# Supplementary Note: Side-Chain Requirements at a Mixed Helical Surface of a DUF5133 Domain

The surface considered here poses a mixed chemical problem. Nonpolar side chains (Leu2, Leu12, Val42) and an aromatic ring (Tyr38) lie among charged groups: Arg15 and Arg47 are positive, Asp35 and Glu48 negative. The chain's first residues also expose backbone that can hydrogen-bond. A binder must cover the greasy parts without leaving the charged ones unanswered.

The target is a DUF5133 domain-containing protein from Streptomycetaceae, and the sequence shown may be one domain of it. The binder is a 93-residue minibinder. All structures and binding outcomes here are computed, not measured; each verdict is a prediction drawn from a modelled interface.

Target sequence: MLMAHPTVLRNLVERYEALSGTESTDPRVAQQLRDTAYTLCVTTGTREITAALAAARSRLDGEDAAAA

Starting binder: SSIEKEIIKAVIKAGLQEEVEKKLESEFDIEDLSGSELFKRIAFAFLDVLKERGDKKLIRALRKLVKKKVKENPDISSKYENFLEVVDGILSQ

Folding the sequences together gives this model.
């Protein structure tokens, strides 16, 4: 399992959110969105994007709490 | 294309075909993969195996290979942007 560093997870979540918020029919944007979703899945050990985002955000929240 | 061949050659040279195949079998729904998506998943599986083995020399070699191929063919740069970010994160630890 490719458990990613919190910094990488944060960047991937931000990229996914930016891509999913884009109103574009460009096939390259759709490909980037699918690729980012896949990367979040493999780096969080999950099988679908909703679970991947939940796992990534949970880990990032834990990091923020520990950094106090 | 050329990056797919080079990734497969690297897996074979490392003697890690069986380990990479095991990683791919544990992923969700690979039956609907296109050719280009399959090779990217092979790249991630190879990276996972190398990380588990602690083989940073081969991880750096894989990064160099991918960066070279992206520079040679900018059309694939967006396909490997996330992969390279994961690689850099592993190597920065």
């Amino acid at each position: 399992m490719l458990m990613a560093h919190p910094t990488v997870l944060r960047n991937l979540v931000e990229r996914y959110e930016a891509l999913s918020g884009t109103e574009s029919t460009d096939p390259r944007v759709a490909q980037q969105l699918r690729d980012t979703a896949y990367t979040l899945c493999v780096t969080t050990g999950t099988r679908e994007i909703t679970a991947a985002l939940a796992a990534a955000r949970s880990r990032l929240d834990g990091e923020d709490a520990a950094a106090a | 294309s050329s990056i797919e061949k080079e990734i497969i050659k690297a897996v074979i040279k490392a003697g890690l075909q069986e380990e990479v195949e095991k990683k791919l079998e544990s992923e969700f729904d690979i039956e609907d993969l296109s050719g280009s998506e399959l090779f990217k998943r092979i790249a991630f599986a190879f990276l996972d195996v190398l990380k588990e083995r602690g083989d940073k020399k081969l991880i750096r070699a894989l990064r160099k290979l991918v960066k070279k191929k992206v520079k040679e063919n900018p059309d694939i740069s967006s396909k490997y942007e996330n992969f390279l970010e994961v690689v850099d994160g592993i190597l920065s630890q």

In the starting model, binder helix 3 runs over the target's Leu2 and Tyr38 through Arg41, Phe44 and Leu47, while Asp48 and Glu52 hydrogen-bond to the backbone of Met1. Lys40 pairs with Asp35. From binder helix 5, Glu81 and Glu85 form salt bridges with Arg15, and Asn82 packs on Leu12 and Thr39 while hydrogen-bonding to Arg15, Asp35 and Thr36. This design is the first incumbent.

## Round 1: R41M

For binding to the target, R41M is predicted to be strongly detrimental, and the starting design remains the incumbent. Arg41, on helix 3 of the binder, packs on the target's Tyr38. With methionine there, the model no longer settles on a reliable placement of the binder, so no new contacts can be read. One plausible reason is that methionine is nonpolar and uncharged, and so lacks the polar character that arginine brings to the edge of this patch.

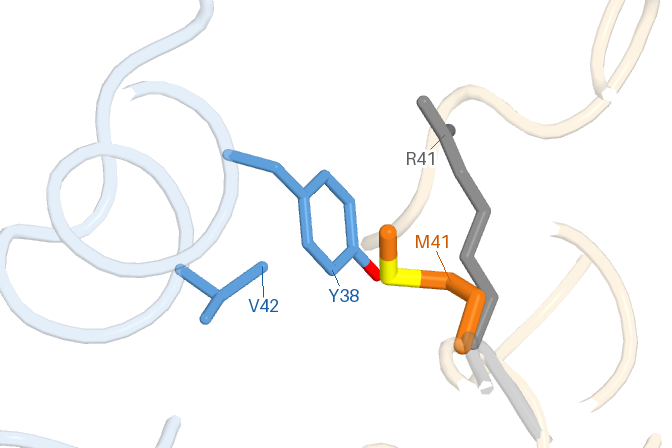
R41M, with the old side chain in gray, the new one in orange and target residues Tyr38 and Val42 in blue, laid onto the earlier design's pose. The close-ups each come from a single predicted structure, whose polar contacts are dashed; the description keeps to bonds found in a majority of the models.

## Round 2: L47Y/E85I

With L47Y/E85I, the binder likely ranks far below the incumbent, which is retained. Leu47 on helix 3 packs on the target's Leu2; Glu85 on helix 5 packs on Asn11, hydrogen-bonds to it and forms a salt bridge with Arg15. The double mutant has no dependable modelled pose. Isoleucine cannot replace the charge that answers Arg15, and tyrosine is much bulkier than leucine, but the pair does not show which mutation does the damage.

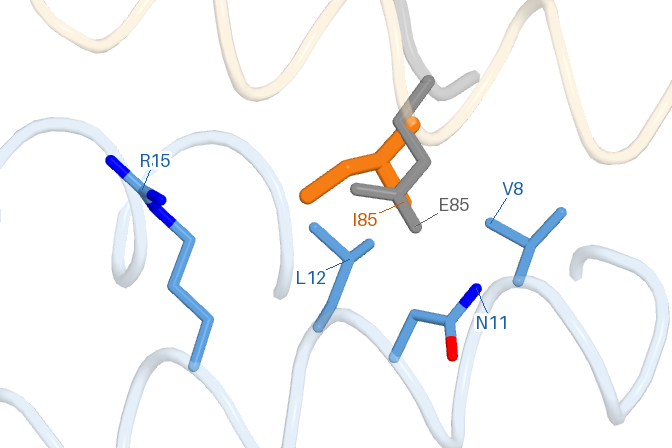
E85I beside target residues Val8, Asn11, Leu12 and Arg15.

## Round 3: R41Y/E52N

Entry for the R41Y/E52N variant: predicted to be an impaired binder, so the incumbent is unchanged. Tyr41 still packs on the target's Tyr38, as Arg41 does. On the same helix, Glu52 hydrogen-bonds to the backbone of Met1, whereas Asn52 makes no lasting contact. The lost hydrogen bond is a likely contributor, since asparagine is shorter and uncharged, though the change at position 41 cannot be excluded.

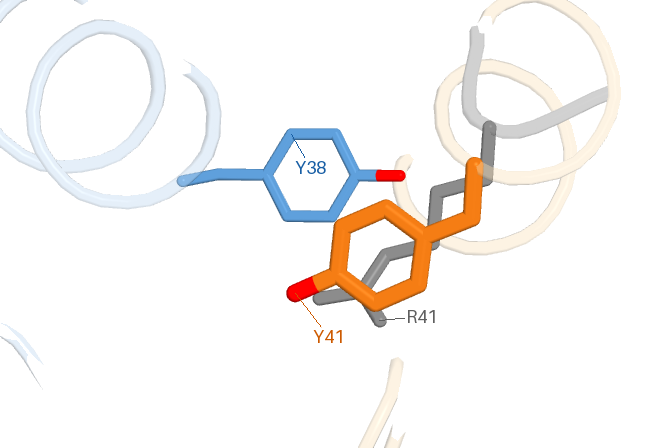
R41Y beside target residue Tyr38.

## Round 4: L47S

For binding to the target, L47S is predicted to be severely detrimental, and the starting design stays in place. This mutation stands alone, so the effect belongs to position 47. Leucine packs on the target's Leu2; with serine, the modelled complex loses its reliable pose. Serine is small and polar, and probably leaves Leu2 without a nonpolar partner.

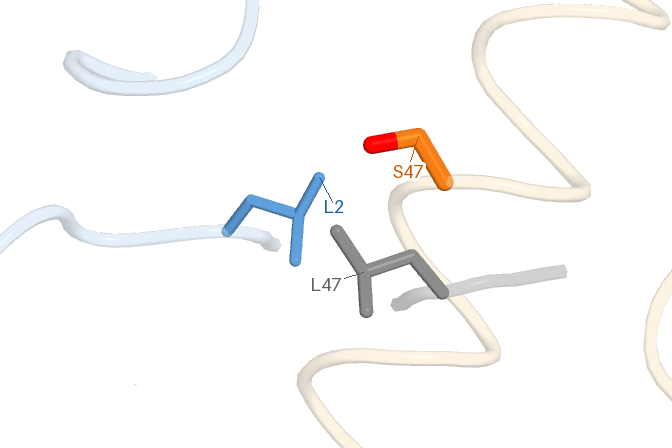
L47S beside target residue Leu2, laid onto the earlier design's pose.

## Round 5: L47K

With L47K, the binder likely ranks far below the incumbent, which is kept. Here too the mutation is alone, and the leucine packing on the target's Leu2 gives way to a model without a trustworthy pose. Lysine is long enough to offer some bulk, but it carries a positive charge, which is a poor match for a nonpolar leucine.

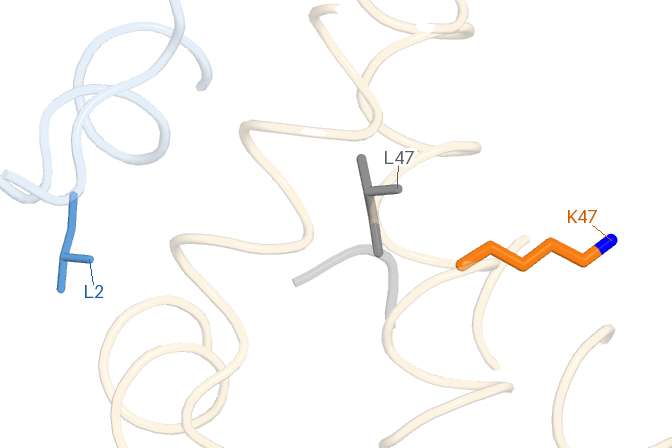
L47K beside target residue Leu2.

## Round 6: E81D/E85D

Entry for the E81D/E85D variant: predicted to be an equivalent binder, and the incumbent is not replaced. Both mutations keep the negative charge on helix 5 but shorten the side chain. Asp85 retains its hydrogen bond to the target's Asn11 and its salt bridge with Arg15, though not the packing on Asn11. Asp81 makes only slight contact with Arg15, where Glu81 packs and forms a salt bridge. Ser78 gains a hydrogen bond to Gln32. The surviving charge pair at position 85 may be what holds the prediction level.

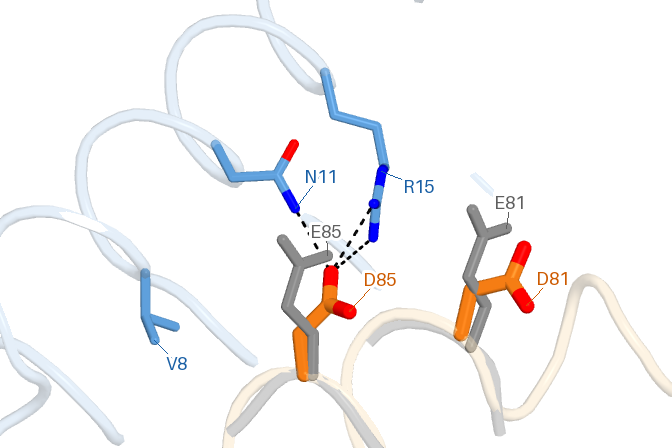
E85D and E81D beside target residues Val8, Asn11 and Arg15.

## Round 7: K79R/E81Q

For binding to the target, K79R/E81Q is predicted to be beneficial, and the double mutant becomes the incumbent. Both positions lie on helix 5. Lys79 packs on the target's Gln31; Arg79 touches Gln31 and Asp35 only lightly. Glu81 packs on Arg15 and pairs with its charge, while Gln81 has just a faint contact there. Local contacts therefore thin out and do not explain the gain. Elsewhere, the unmutated Ile30 now packs on Tyr38 and Cys41, which may help. The two mutations cannot be credited separately.

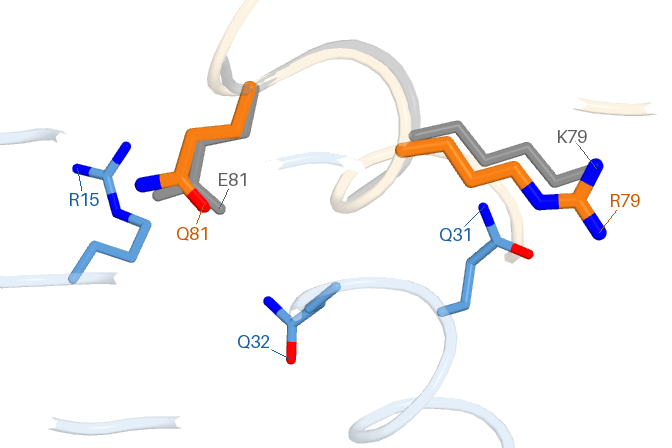
K79R and E81Q beside target residues Arg15, Gln31 and Gln32.

## Round 8: K40I/V86I

With K40I/V86I, the binder likely ranks below the incumbent, so the K79R/E81Q design is kept. Lys40 on helix 3 packs on the target's Asp35 and forms a salt bridge with it; Ile40 hardly makes contact. On helix 5, Val86 packs on Thr43, and Ile86 extends this to Thr39. Arg79 picks up a salt bridge with Asp35, but Asn82 loses its hydrogen bond to that residue and Gln93 its packing on His5. Putting a nonpolar side chain by an acidic one is a likely cost, although the mutations are not tested apart.

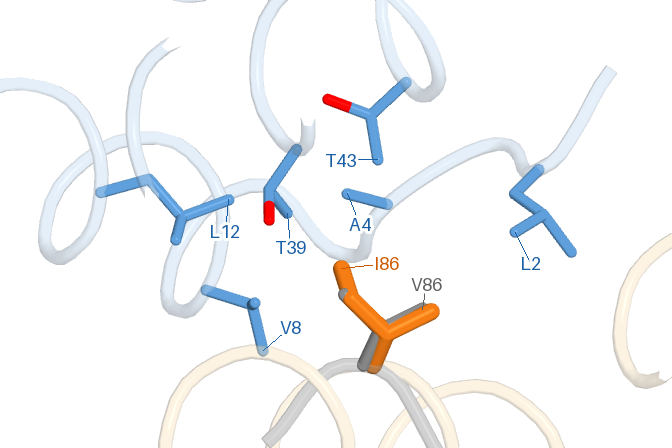
V86I beside target residues Leu2, Ala4, Val8, Leu12, Thr39 and Thr43.

## Round 9: R41Q/D48N

Entry for the R41Q/D48N variant: predicted to be a badly impaired binder, and the incumbent stands. Gln41 still packs on the target's Tyr38. Asp48, also on helix 3, packs on Met1 and Leu2; Asn48 keeps only Leu2. Gln93 again loses His5. Each mutation removes a charge, which may matter, but these modest contact losses do not account for so large a predicted drop.

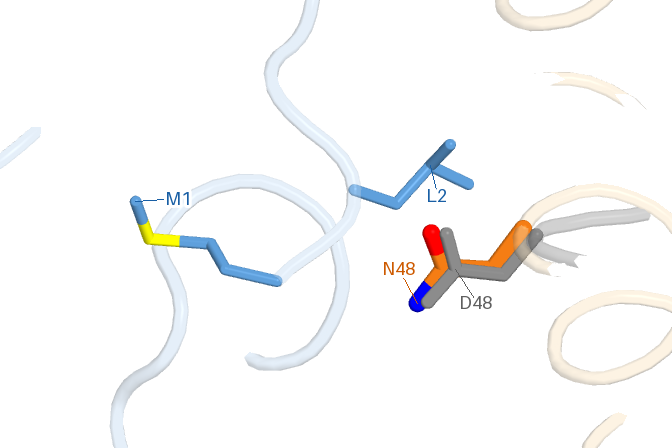
D48N beside target residues Met1 and Leu2.

## Round 10: R41H

For binding to the target, R41H is predicted to be neutral, and the incumbent is not replaced. His41 packs on the target's Tyr38 as Arg41 does and adds a hydrogen bond to it. In the loop before helix 3, Asp29 gains a backbone hydrogen bond to Arg47, and Glu31 gains packing and a salt bridge with the same residue. Against this, Lys40 loses its packing and salt bridge with Asp35, and Asn82 its hydrogen bond there. Gains and losses may roughly cancel. Histidine, both aromatic and polar, appears to be an acceptable partner for Tyr38.

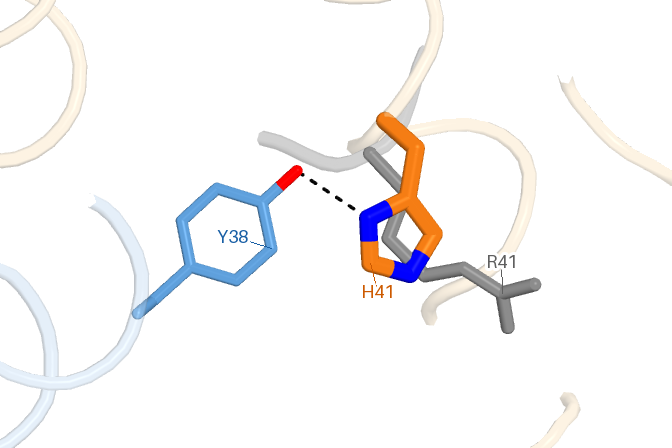
R41H beside target residue Tyr38.

## Round 11: I30K/I90L

With I30K/I90L, the binder likely ranks far below the incumbent, which is retained. Ile30, in a loop, packs on the target's Tyr38, Cys41 and Arg47; Ile90, on helix 5, only grazes Leu2. The model finds no secure pose for the double mutant. Lysine would bring positive charge close to the like-charged Arg47 and give up a nonpolar side chain, so I30K is the likelier culprit, but the pair leaves this unproven.

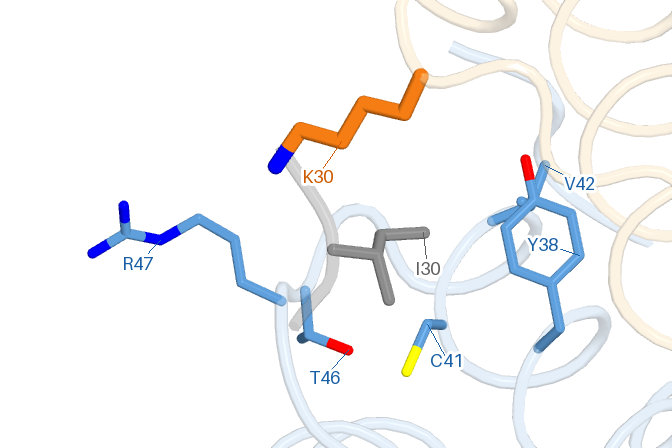
I30K beside target residues Tyr38, Cys41, Val42, Thr46 and Arg47, laid onto the earlier design's pose.

## Round 12: K40Q

Entry for the K40Q variant: predicted to be an improved binder, and it becomes the incumbent, now carrying K79R/E81Q/K40Q. Lys40 packs on the target's Asp35 and forms a salt bridge with it. Gln40 replaces that salt bridge with a hydrogen bond, keeps the packing and also reaches Tyr38. Around it, Asp29 gains a backbone hydrogen bond to Arg47, Ser36 packs on Tyr38 and Arg79 packs on Asp35, while Asn82 loses its hydrogen bond to Asp35. An uncharged polar side chain probably suits a spot shared by an acid and an aromatic ring.

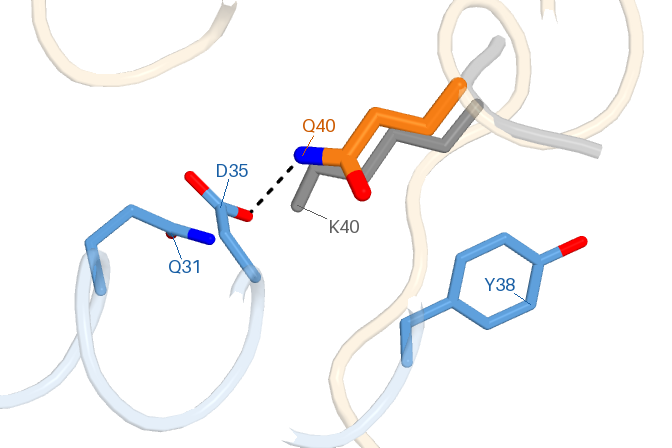
K40Q beside target residues Gln31, Asp35 and Tyr38.

## Round 13: E31W/E85R

For binding to the target, E31W/E85R is predicted to be strongly detrimental, and the incumbent is unchanged. Glu31, in a loop, shares a backbone-to-backbone hydrogen bond with the target's Arg47 and packs on Glu48. Glu85 forms a salt bridge with Arg15. With both replaced, no credible pose emerges. Arg85 would set positive charge against positive charge at Arg15, a plausible cause, but the tryptophan may also contribute.

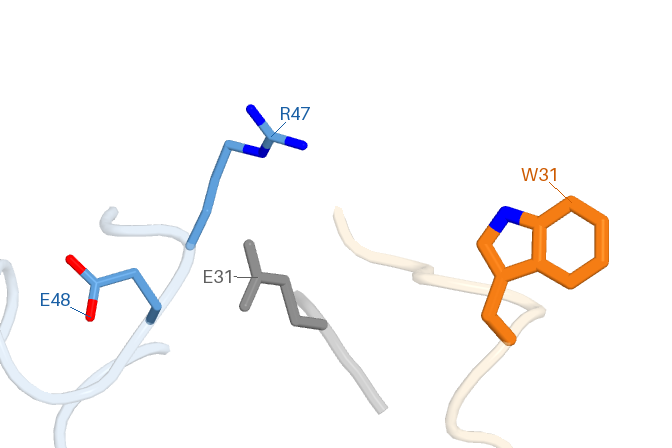
E31W beside target residues Arg47 and Glu48, laid onto the earlier design's pose.

## Round 14: F44V/N82I

With F44V/N82I, the binder likely ranks far below the incumbent, which is kept. Phe44 on helix 3 packs on the target's Leu2, Tyr38, Thr39 and Val42. Asn82 on helix 5 packs on Leu12 and Thr39 and hydrogen-bonds to Arg15 and Thr36. The modelled pose is lost. Valine is smaller and not aromatic, and isoleucine cannot make the side-chain hydrogen bonds of asparagine; either loss could be serious, and the pair does not separate them.

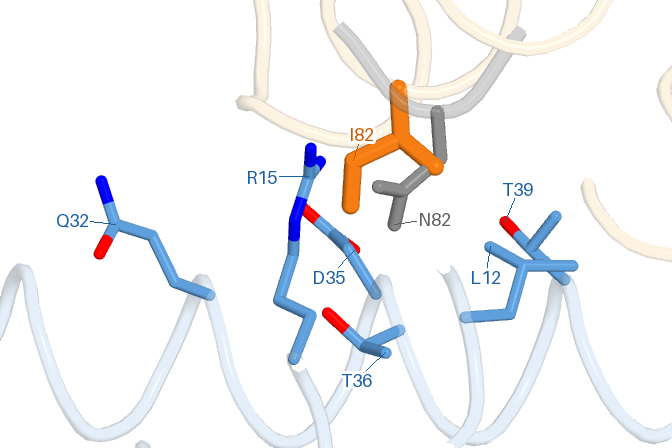
N82I beside target residues Leu12, Arg15, Gln32, Asp35, Thr36 and Thr39.

## Round 15: E37T/R79H

Entry for the E37T/R79H variant: predicted to be an equivalent binder, so the incumbent remains. Glu37, in a loop, has no lasting contact, and Thr37 only brushes the target's Gln31 and Asp35. Arg79 packs on both of those residues and forms a salt bridge with Asp35; His79 retains a slight touch on Asp35. Gly35 gains a backbone hydrogen bond to Gln31, while Asp29 loses its own to Arg47. The new contacts may offset the weakened charge pairing.

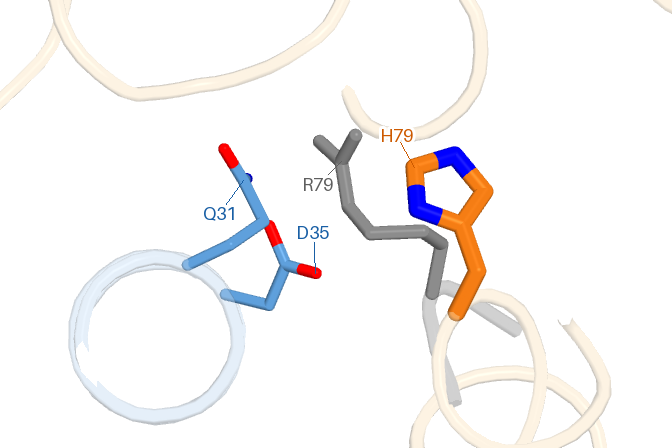
R79H beside target residues Gln31 and Asp35.

## Round 16: S34K/K51Y

For binding to the target, S34K/K51Y is predicted to be beneficial, and the double mutant becomes the incumbent. Ser34, in a loop, packs on the target's Tyr38, a contact that Lys34 does not keep. Lys51 on helix 3 packs on Leu2 and hydrogen-bonds to the backbone of Met3; Tyr51 gives up that bond but packs on both Met1 and Leu2. Nearby, Asp48 gains a hydrogen bond to the backbone of Leu2 and Glu52 one to that of Met1, while Gln81 loses its packing on Arg15. A large aromatic side chain plausibly suits these nonpolar residues better than a charged one, though the pair was tested only together.

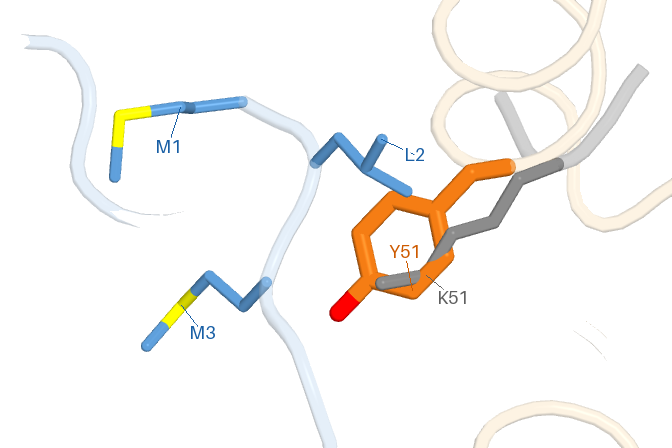
K51Y beside target residues Met1, Leu2 and Met3.

## The final design

The last incumbent is the best design overall. It differs from the start by S34K, K40Q, K51Y, K79R and E81Q, and is predicted to bind far better, with a confidently modelled interface.

Final binder: SSIEKEIIKAVIKAGLQEEVEKKLESEFDIEDLKGSELFQRIAFAFLDVLYERGDKKLIRALRKLVKKKVKENPDISSRYQNFLEVVDGILSQ

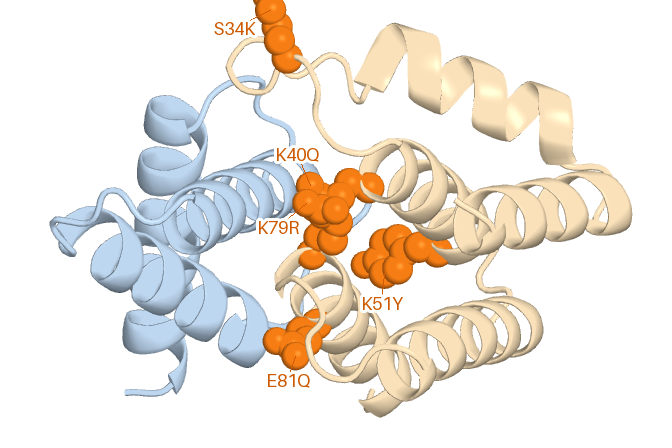
The whole final complex, with the target in pale blue, the binder in pale orange and the side chains that differ from the start as orange spheres.

## What this target wants from a binder

The predictions favor a nonpolar core flanked by well-matched polar groups. Position 47 is the clearest case: leucine suits the target's Leu2, while serine and lysine each fail alone, and tyrosine fails alongside a second mutation. Phe44 covers Leu2, Tyr38, Thr39 and Val42, and Asn82 combines packing with hydrogen bonds; both look worth keeping, although they were only changed together.

Around Tyr38, position 41 favors arginine or histidine. Methionine fails alone, and tyrosine and glutamine appear only in weaker pairs. Near Asp35, glutamine at position 40 is preferred to lysine, so a salt bridge is not automatically the best answer; isoleucine there belongs to a weaker pair. Arginine at 79 can supply the positive charge instead, though histidine, tested with E37T, ranks level.

Facing Arg15, position 85 favors an acid. Aspartate is tolerated in a paired test, while isoleucine and arginine both occur in failed pairs. Position 81 is less demanding, and its glutamine arrived in a favorable pair. At the start of the target chain, Asp48 and Glu52 offer hydrogen bonds to backbone, and an aromatic side chain at 51 looks promising, with the doubt that S34K came with it.

What to avoid is a polar or charged side chain against Leu2, and probably added positive charge near Arg15 or Arg47.